User: What surface does this nanobody cover on its target, a response regulator receiver domain-containing protein from Ohtaekwangia?

Target: MSLRVLIVDDDGVIVLLHKRIIMNSGLCSDPMVFSNGKTALEYLHAHVQEASRYLILLDINMPVMNGWEFLDSIKSTSLAMQVKVIVISSSINSSDREKAGQYTEVINYIEKPLKQDQLTGFSIS

Starting nanobody: EVQLVESGGGLVQTGDSLRLSCAASGSIGSLNIVAWFRQAPGKQRELVARVFSSGVTFYADFAKVRFTISRDTAKQTVYLQMSSLRPEDTAVYYCAVIELFDAYWGQGTQVTVSS

A model of the two together, with the target as the first chain:
């Protein structure tokens, strides 16, 4: 199984930390980085025919295309079957938590930064 | 591989409470969702509630007030506490574990609510 991991976040410090955590977890040896939702979405559309599976660490508050706009753009397309999303937020509130839960592609909602123990039990063998 | 065993279903009266349990065995990765679905006769299976590995929960509209999903990580068990049960809650209730792109289902437990 080929799993690709996309880190979509405009905070360079967060990106470096999450990249390290993903690599240490065994989920992916080379996570891709996008600083906004628009470039990430363009990548996904350009590669939709490759039948890849994607785990996306998605910051909600980004310039150009925020995380909610990104999720809305995927929801009604064939990409929805290829992606799973962890919503990464700098703050936890009940309205954003409830909103994230309405997207079937979302598998977690986590206050950043992600911690190593939240990505355990994966091995490449 | 994950094996799921539901329990706690049965025949109850309108207004009663019932607690469903879903015991998981086997290896479960840290990126999982545990969910309860239900299917009434002649209807499509519908989501009742789900809980992320972070502990964050989501409920279908009909369940928001009356049902509570919870998980006990130490026991690898997920619960659905149902209260103020109504005849329209009559259904087979299924536990599911969704691990990234893989899904594992239990065999279901019947809940019947009489008037």
């Amino acid at each position: 199984m080929s799993l690709r991991v996309l880190i979509v976040d405009d905070d360079g410090v967060i990106v470096l930390l999450h990249k390290r955590i993903i690599m240490n977890s065994g989920l992916c040896s080379d996570p891709m980085v996008f600083s906004n939702g628009k470039t990430a979405l363009e990548y996904l559309h350009a590669h939709v025919q490759e039948a890849s599976r994607y785990l996306i660490l998605l910051d909600i508050n980004m310039p150009v295309m925020n995380g909610w706009e990104f999720l809305d753009s995927i929801k009604s397309t064939s990409l929805a079957m290829q992606v799973k999303v962890i919503v990464i937020s700098s703050s936890i509130n009940s309205s954003d938590r409830e909103k994230a839960g309405q997207y079937t592609e979302v598998i977690n909602y986590i206050e950043k930064p992600l911690k190593q123990d939240q990505l355990t039990g994966f091995s490449i063998s | 591989e994950v094996q799921l065993v539901e329990s706690g279903g049965g025949l109850v009266q309108t207004g009663d409470s019932l607690r469903l349990s879903c015991a998981a065995s086997g290896s479960i990765g840290s990126l999982n969702i545990v969910a309860w679905f239900r299917q009434a006769p002649g209807k499509q299976r519908e989501l009742v509630a789900r809980v992320f590995s972070s502990g964050v929960t989501f409920y279908a509209d009909f369940a928001k007030v009356r049902f509570t999903i919870s998980r006990d990580t130490a026991k690898q068990t997920v619960y659905l506490q149902m209260s103020s049960l109504r005849p329209e809650d009559t259904a087979v209730y299924y536990c599911a574990v969704i691990e990234l792109f893989d899904a594992y289902w239990g065999q279901g437990t019947q809940v019947t609510v009489s008037s």

Reply: With both chains numbered sequentially, CDR1 lies against the target's Q118 to F122, CDR2 spans the R97 helix and V106 to Y109, and CDR3 reaches the strands carrying R53 and K84. All structures and binding outcomes here are computed, not measured.

User: With the starting nanobody as the reference, what does S54->T + F58->Y + F101->Y do?

Reply: Predicted binding is far weaker, with no reliable pose. In the reference, binder S54 hydrogen-bonds to target N108, F58 rests on G101 and Q102, and F101 on R53 and Q82 to K84. These conservative substitutions may crowd snug sites.

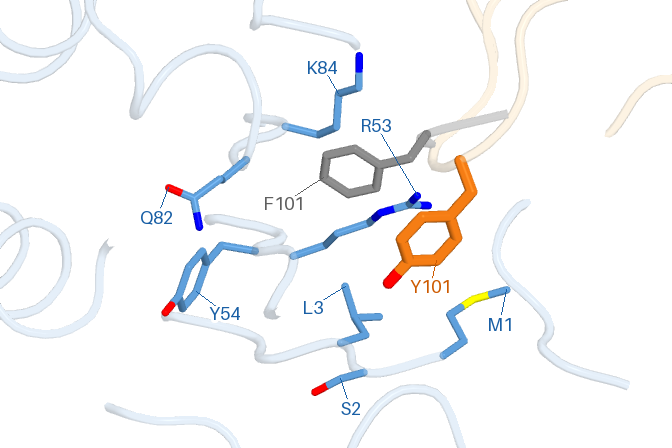
F101->Y near target R53, Y54 and K84, with the old side chain gray, the new orange and target residues blue. The close-ups each come from a single predicted structure, whose polar contacts are dashed; the text counts only contacts that most of the models share.

User: And L31->Q + R50->K + F52->L + V56->G?

Reply: This is expected to reduce affinity sharply, and the pose is uncertain. Binder L31 normally meets the target's hydrophobic I86, L119 and F122, unlikely partners for glutamine. Also at risk are R50's hydrogen bonds to the target backbone at G101 and Y103, and the packing of F52 and V56.

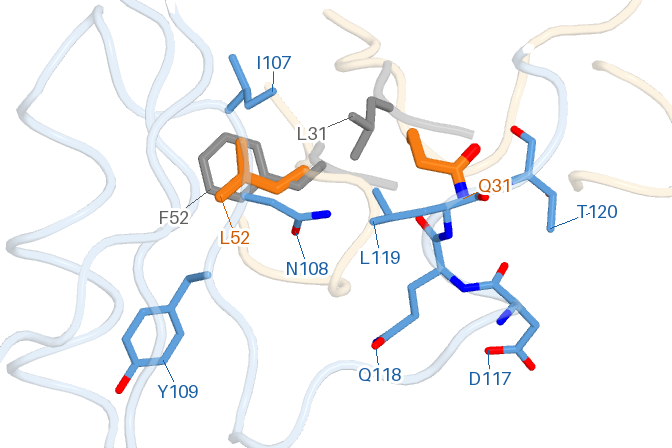
L31->Q and F52->L, superimposed on the reference pose, near target I107, N108 and L119.

User: What about R50->P + F52->Y + F101->I?

Reply: It is expected to be a much weaker binder, without a dependable placement. Proline cannot supply R50's hydrogen bonds and isoleucine lacks F101's flat ring; either could matter.

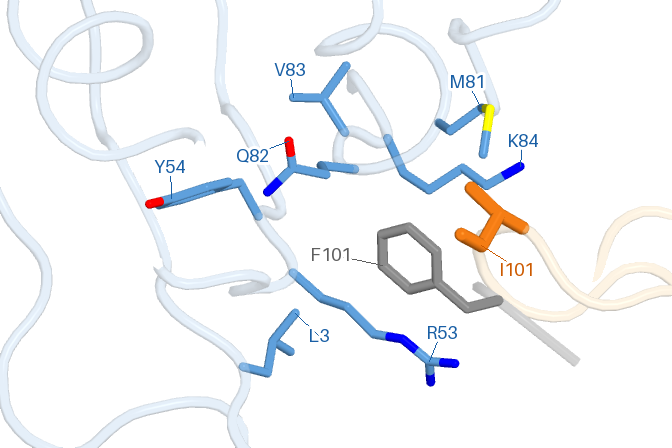
F101->I, superimposed on the reference pose, near target R53, V83 and K84.

User: How does S54->L + F58->Y + L100->M fare?

Reply: Predicted binding is much weaker, and no convincing complex emerges. Leucine lacks the hydroxyl that S54 offers target N108, while binder L100 only grazes the target. F58->Y, shared with the first trial, is another suspect.

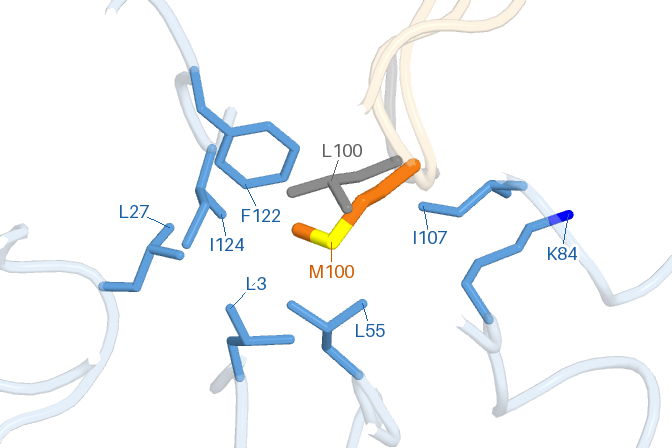
L100->M near target L27, L55 and F122.

User: What happens with I33->V + F52->Y?

Reply: The pair is expected to enhance affinity and becomes the reference. V33 still touches target I107, and Y52 keeps V106 to N108 but leaves Y109. Binder S54 gains a backbone hydrogen bond to N108, while R50 loses its bond to Y103. CDR2 may settle more favorably, though neither substitution is isolated.

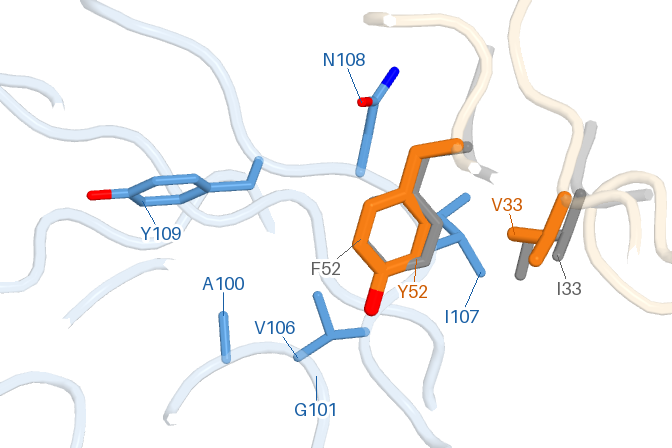
F52->Y and I33->V beside target V106 to Y109.

User: And Y52->M + E99->I + A103->S?

Reply: This is expected to be a stronger binder, so it is carried forward. M52 covers the same target residues as tyrosine, and binder position 103 makes no lasting contact. Where E99 only brushed target F122, I99 packs against it and G121, plausibly because that nonpolar surface suits an uncharged side chain. In CDR1, S30 adds hydrogen bonds while L31 leaves I86 and F122.

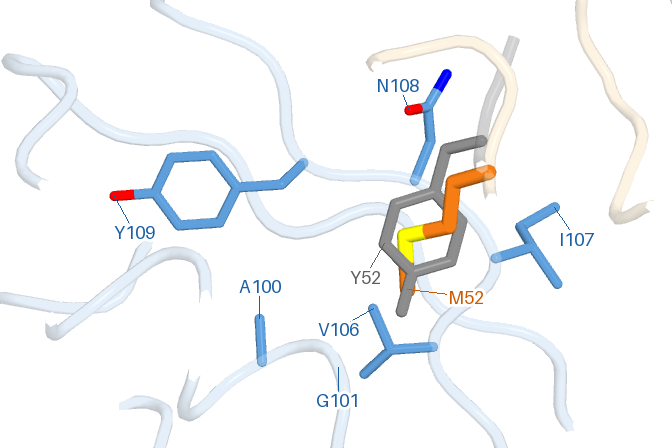
Y52->M beside target V106, I107 and N108.

User: What does S53->V + F58->H do?

Reply: Predicted binding is about the same, so the reference stays. Valine gives up the hydrogen bond to target N108, and histidine keeps G101 but loses Q102. Neither lost contact appears essential.

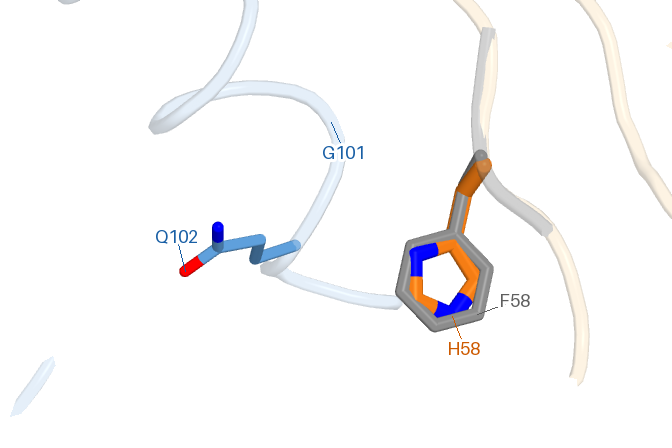
F58->H beside target G101 and Q102.

User: And S27->T + G29->A + S53->D?

Reply: Expected affinity hardly moves. Binder A29 gains packing on target G121 and F122, and L31 regains I86 and F122, but T27 sits clear, D53 drops the N108 bond and S30 loses hydrogen bonds. These shifts may cancel.

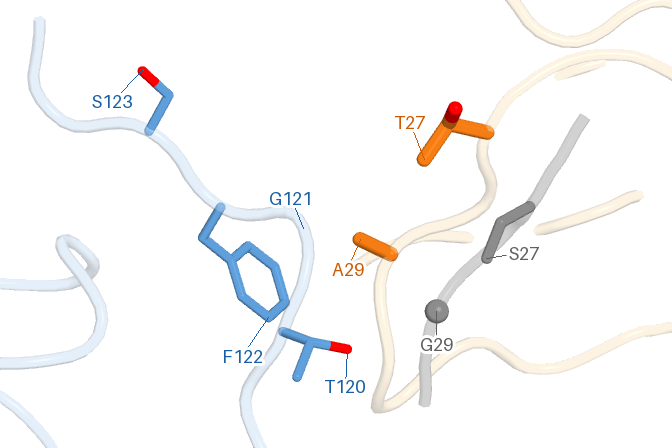
G29->A and S27->T near target T120 to S123.

User: How about L31->F + R50->Y + G55->Y + V56->N?

Reply: Predicted binding is far weaker, with no trustworthy pose. Rings at binder positions 31 and 55 might crowd the target near L119 and R97. The trial also removes the arginine bonded to target G101 and the valine resting on R97.

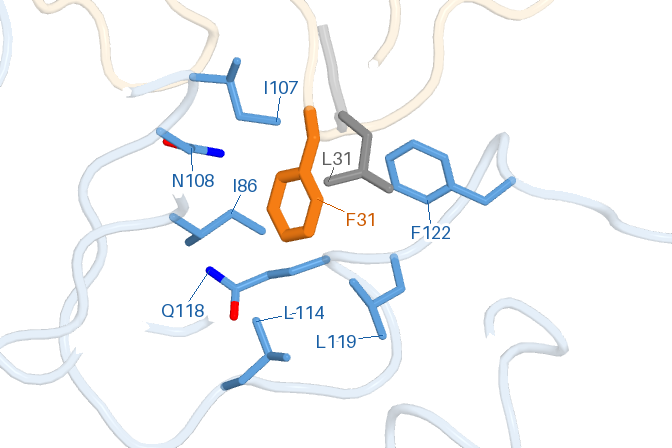
L31->F near target I86, L119 and F122.

User: What comes of L31->I + G55->A?

Reply: Predicted binding is essentially unchanged. I31 keeps target L119 and trades L27, T120 and G121 for I86, I107 and N108, while S30 sheds hydrogen bonds. A55, like glycine, only skims R97. This hydrophobic patch seems to accept either leucine or isoleucine.

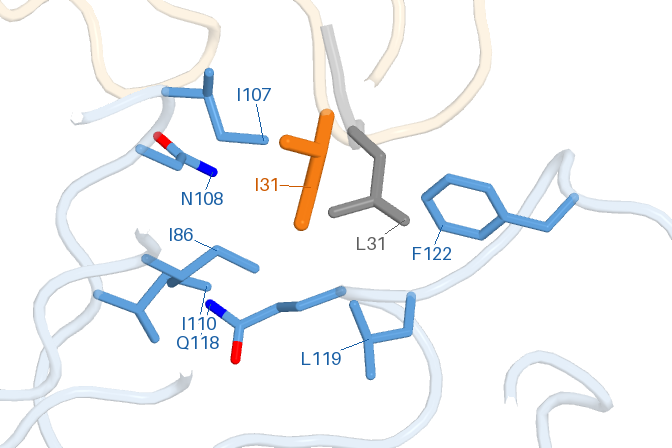
L31->I near target I86, I107 and L119.

User: And V34->M + M52->F + S53->G?

Reply: These are expected to reduce affinity. Binder F52 adds contacts with target G101 and Y109, but G53 loses the N108 bond, L31 loses its backbone bond to T120, and M34 stays off the interface. Other replacements of S53 are tolerated, so glycine's flexibility or the returning phenylalanine may be the cost.

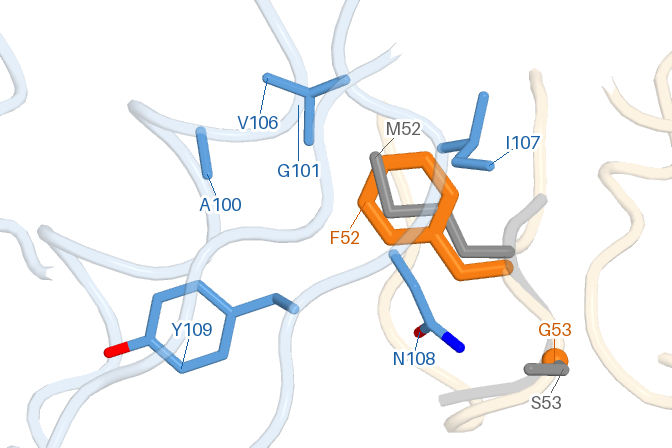
M52->F and S53->G near target G101, N108 and Y109.

User: What about S30->A + G55->A + F101->P?

Reply: The variant is expected to be a far weaker binder, and its placement is unresolved. Alanine removes the hydroxyl that S30 presents to target D117, Q118 and T120, and proline removes F101's ring while constraining CDR3. G55->A, tolerated earlier, is a less likely cause.

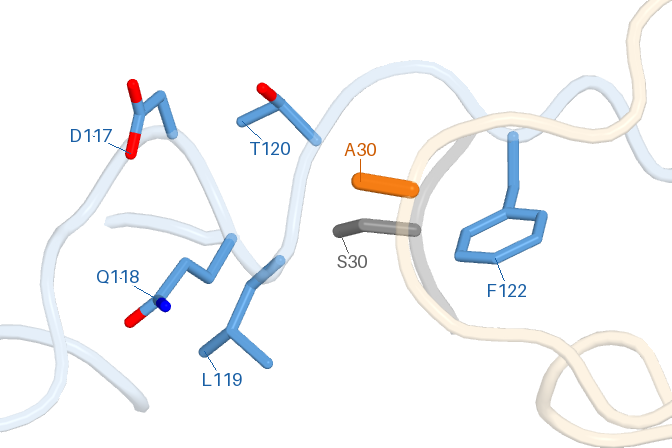
S30->A near target D117, Q118 and T120.

User: How does S27->G + G29->L + L31->Y + F101->Y turn out?

Reply: Predicted binding is much weaker. Binder Y101 keeps phenylalanine's contacts and adds hydrogen bonds to the target backbone, but G27 and L29 hold no contact, Y31 loses target L27 and L119, and S30 lets go of D117 and Q118. Disturbing CDR1 may outweigh the new bonds.

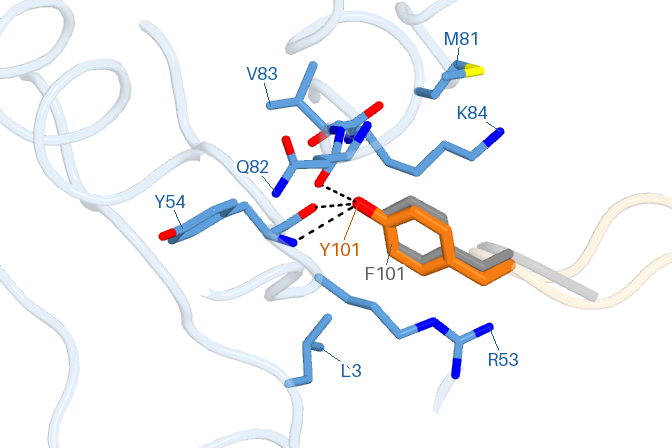
F101->Y near target Y54, Q82, V83 and K84.

User: And R50->T + F58->V?

Reply: This is expected to reduce affinity greatly. T50 no longer reaches the target, V58 keeps only G101, and binder L31 shifts off T120. Since H58 also loses target Q102 without evident penalty, the missing arginine bond to G101 is the likelier cause, though valine may contribute.

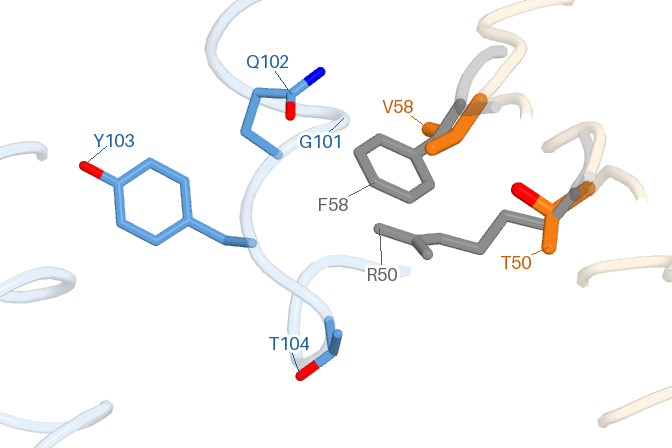
F58->V and R50->T near target G101 to T104.

User: What does S30->N + V34->M + S53->V + F58->H do?

Reply: It is expected to be a stronger binder and becomes the reference. N30 keeps bonds to the target backbone at D117 and T120 but makes fewer than serine, and M34 has no lasting contact. V53 and H58 again give up the N108 bond and Q102 contact. That pair is neutral by itself, which points to N30, M34 or the combination; the contacts do not explain the gain.

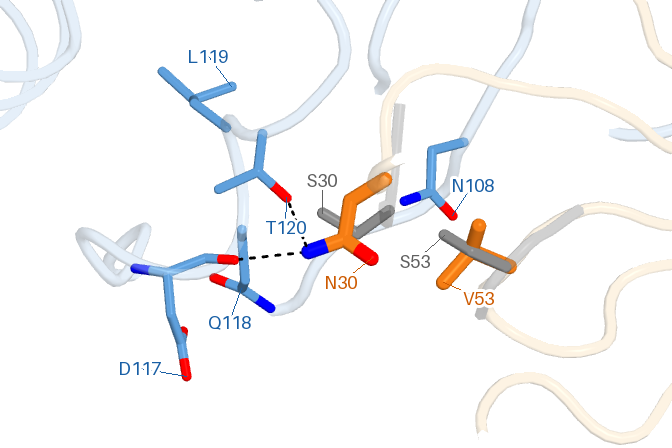
S30->N and S53->V near target N108, D117 and T120.

User: And V56->Y + F101->L + Y104->H?

Reply: Predicted binding is far weaker, and no pose can be trusted. Tyrosine may be too bulky where V56 meets target R97, and leucine may underfill F101's site. Binder Y104 only grazes target I124 in the reference.

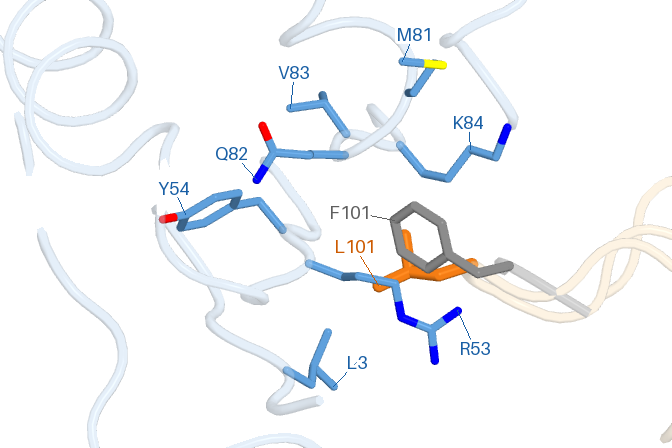
F101->L near target R53, Y54 and K84.

User: Which design is best overall, and what does this target want?

Reply: The best carries S30->N + I33->V + V34->M + F52->M + S53->V + F58->H + E99->I + A103->S. It is expected to be a much stronger binder than the start, with a confidently modelled interface.

Final nanobody: EVQLVESGGGLVQTGDSLRLSCAASGSIGNLNVMAWFRQAPGKQRELVARVMVSGVTHYADFAKVRFTISRDTAKQTVYLQMSSLRPEDTAVYYCAVIILFDSYWGQGTQVTVSS

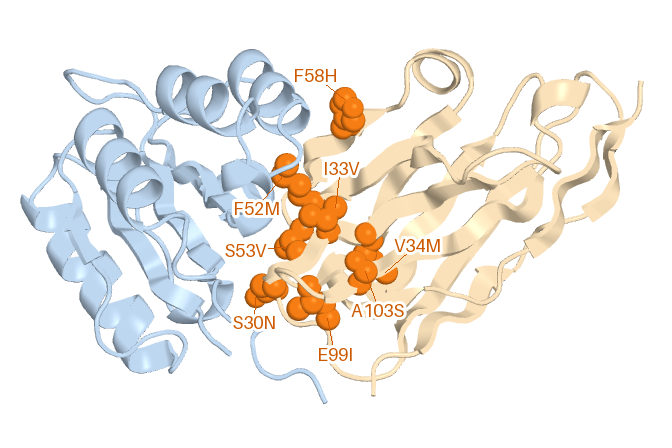
The whole final complex, with the target pale blue, the binder pale orange and side chains that differ from the start as orange spheres.

The predictions favor two anchors on the binder: R50, reaching the target backbone at G101 and Y103, and F101, lying against R53, Y54 and Q82 to K84. They also favor a small hydrogen-bond donor at 30 for target D117, leucine or isoleucine at 31, and S54 for target N108. Nonpolar side chains suit the rest: V33 and M52 around target I107, V56 on R97, and I99 near the target's C-terminus. Binder position 53 need not hydrogen-bond, and 58 accepts phenylalanine or histidine.

They argue against replacing R50, S54, V56 or F101, and against glutamine or aromatic rings at 31. Each such substitution comes bundled with others, so these warnings are inferences, and extra contacts alone do not guarantee stronger predicted binding.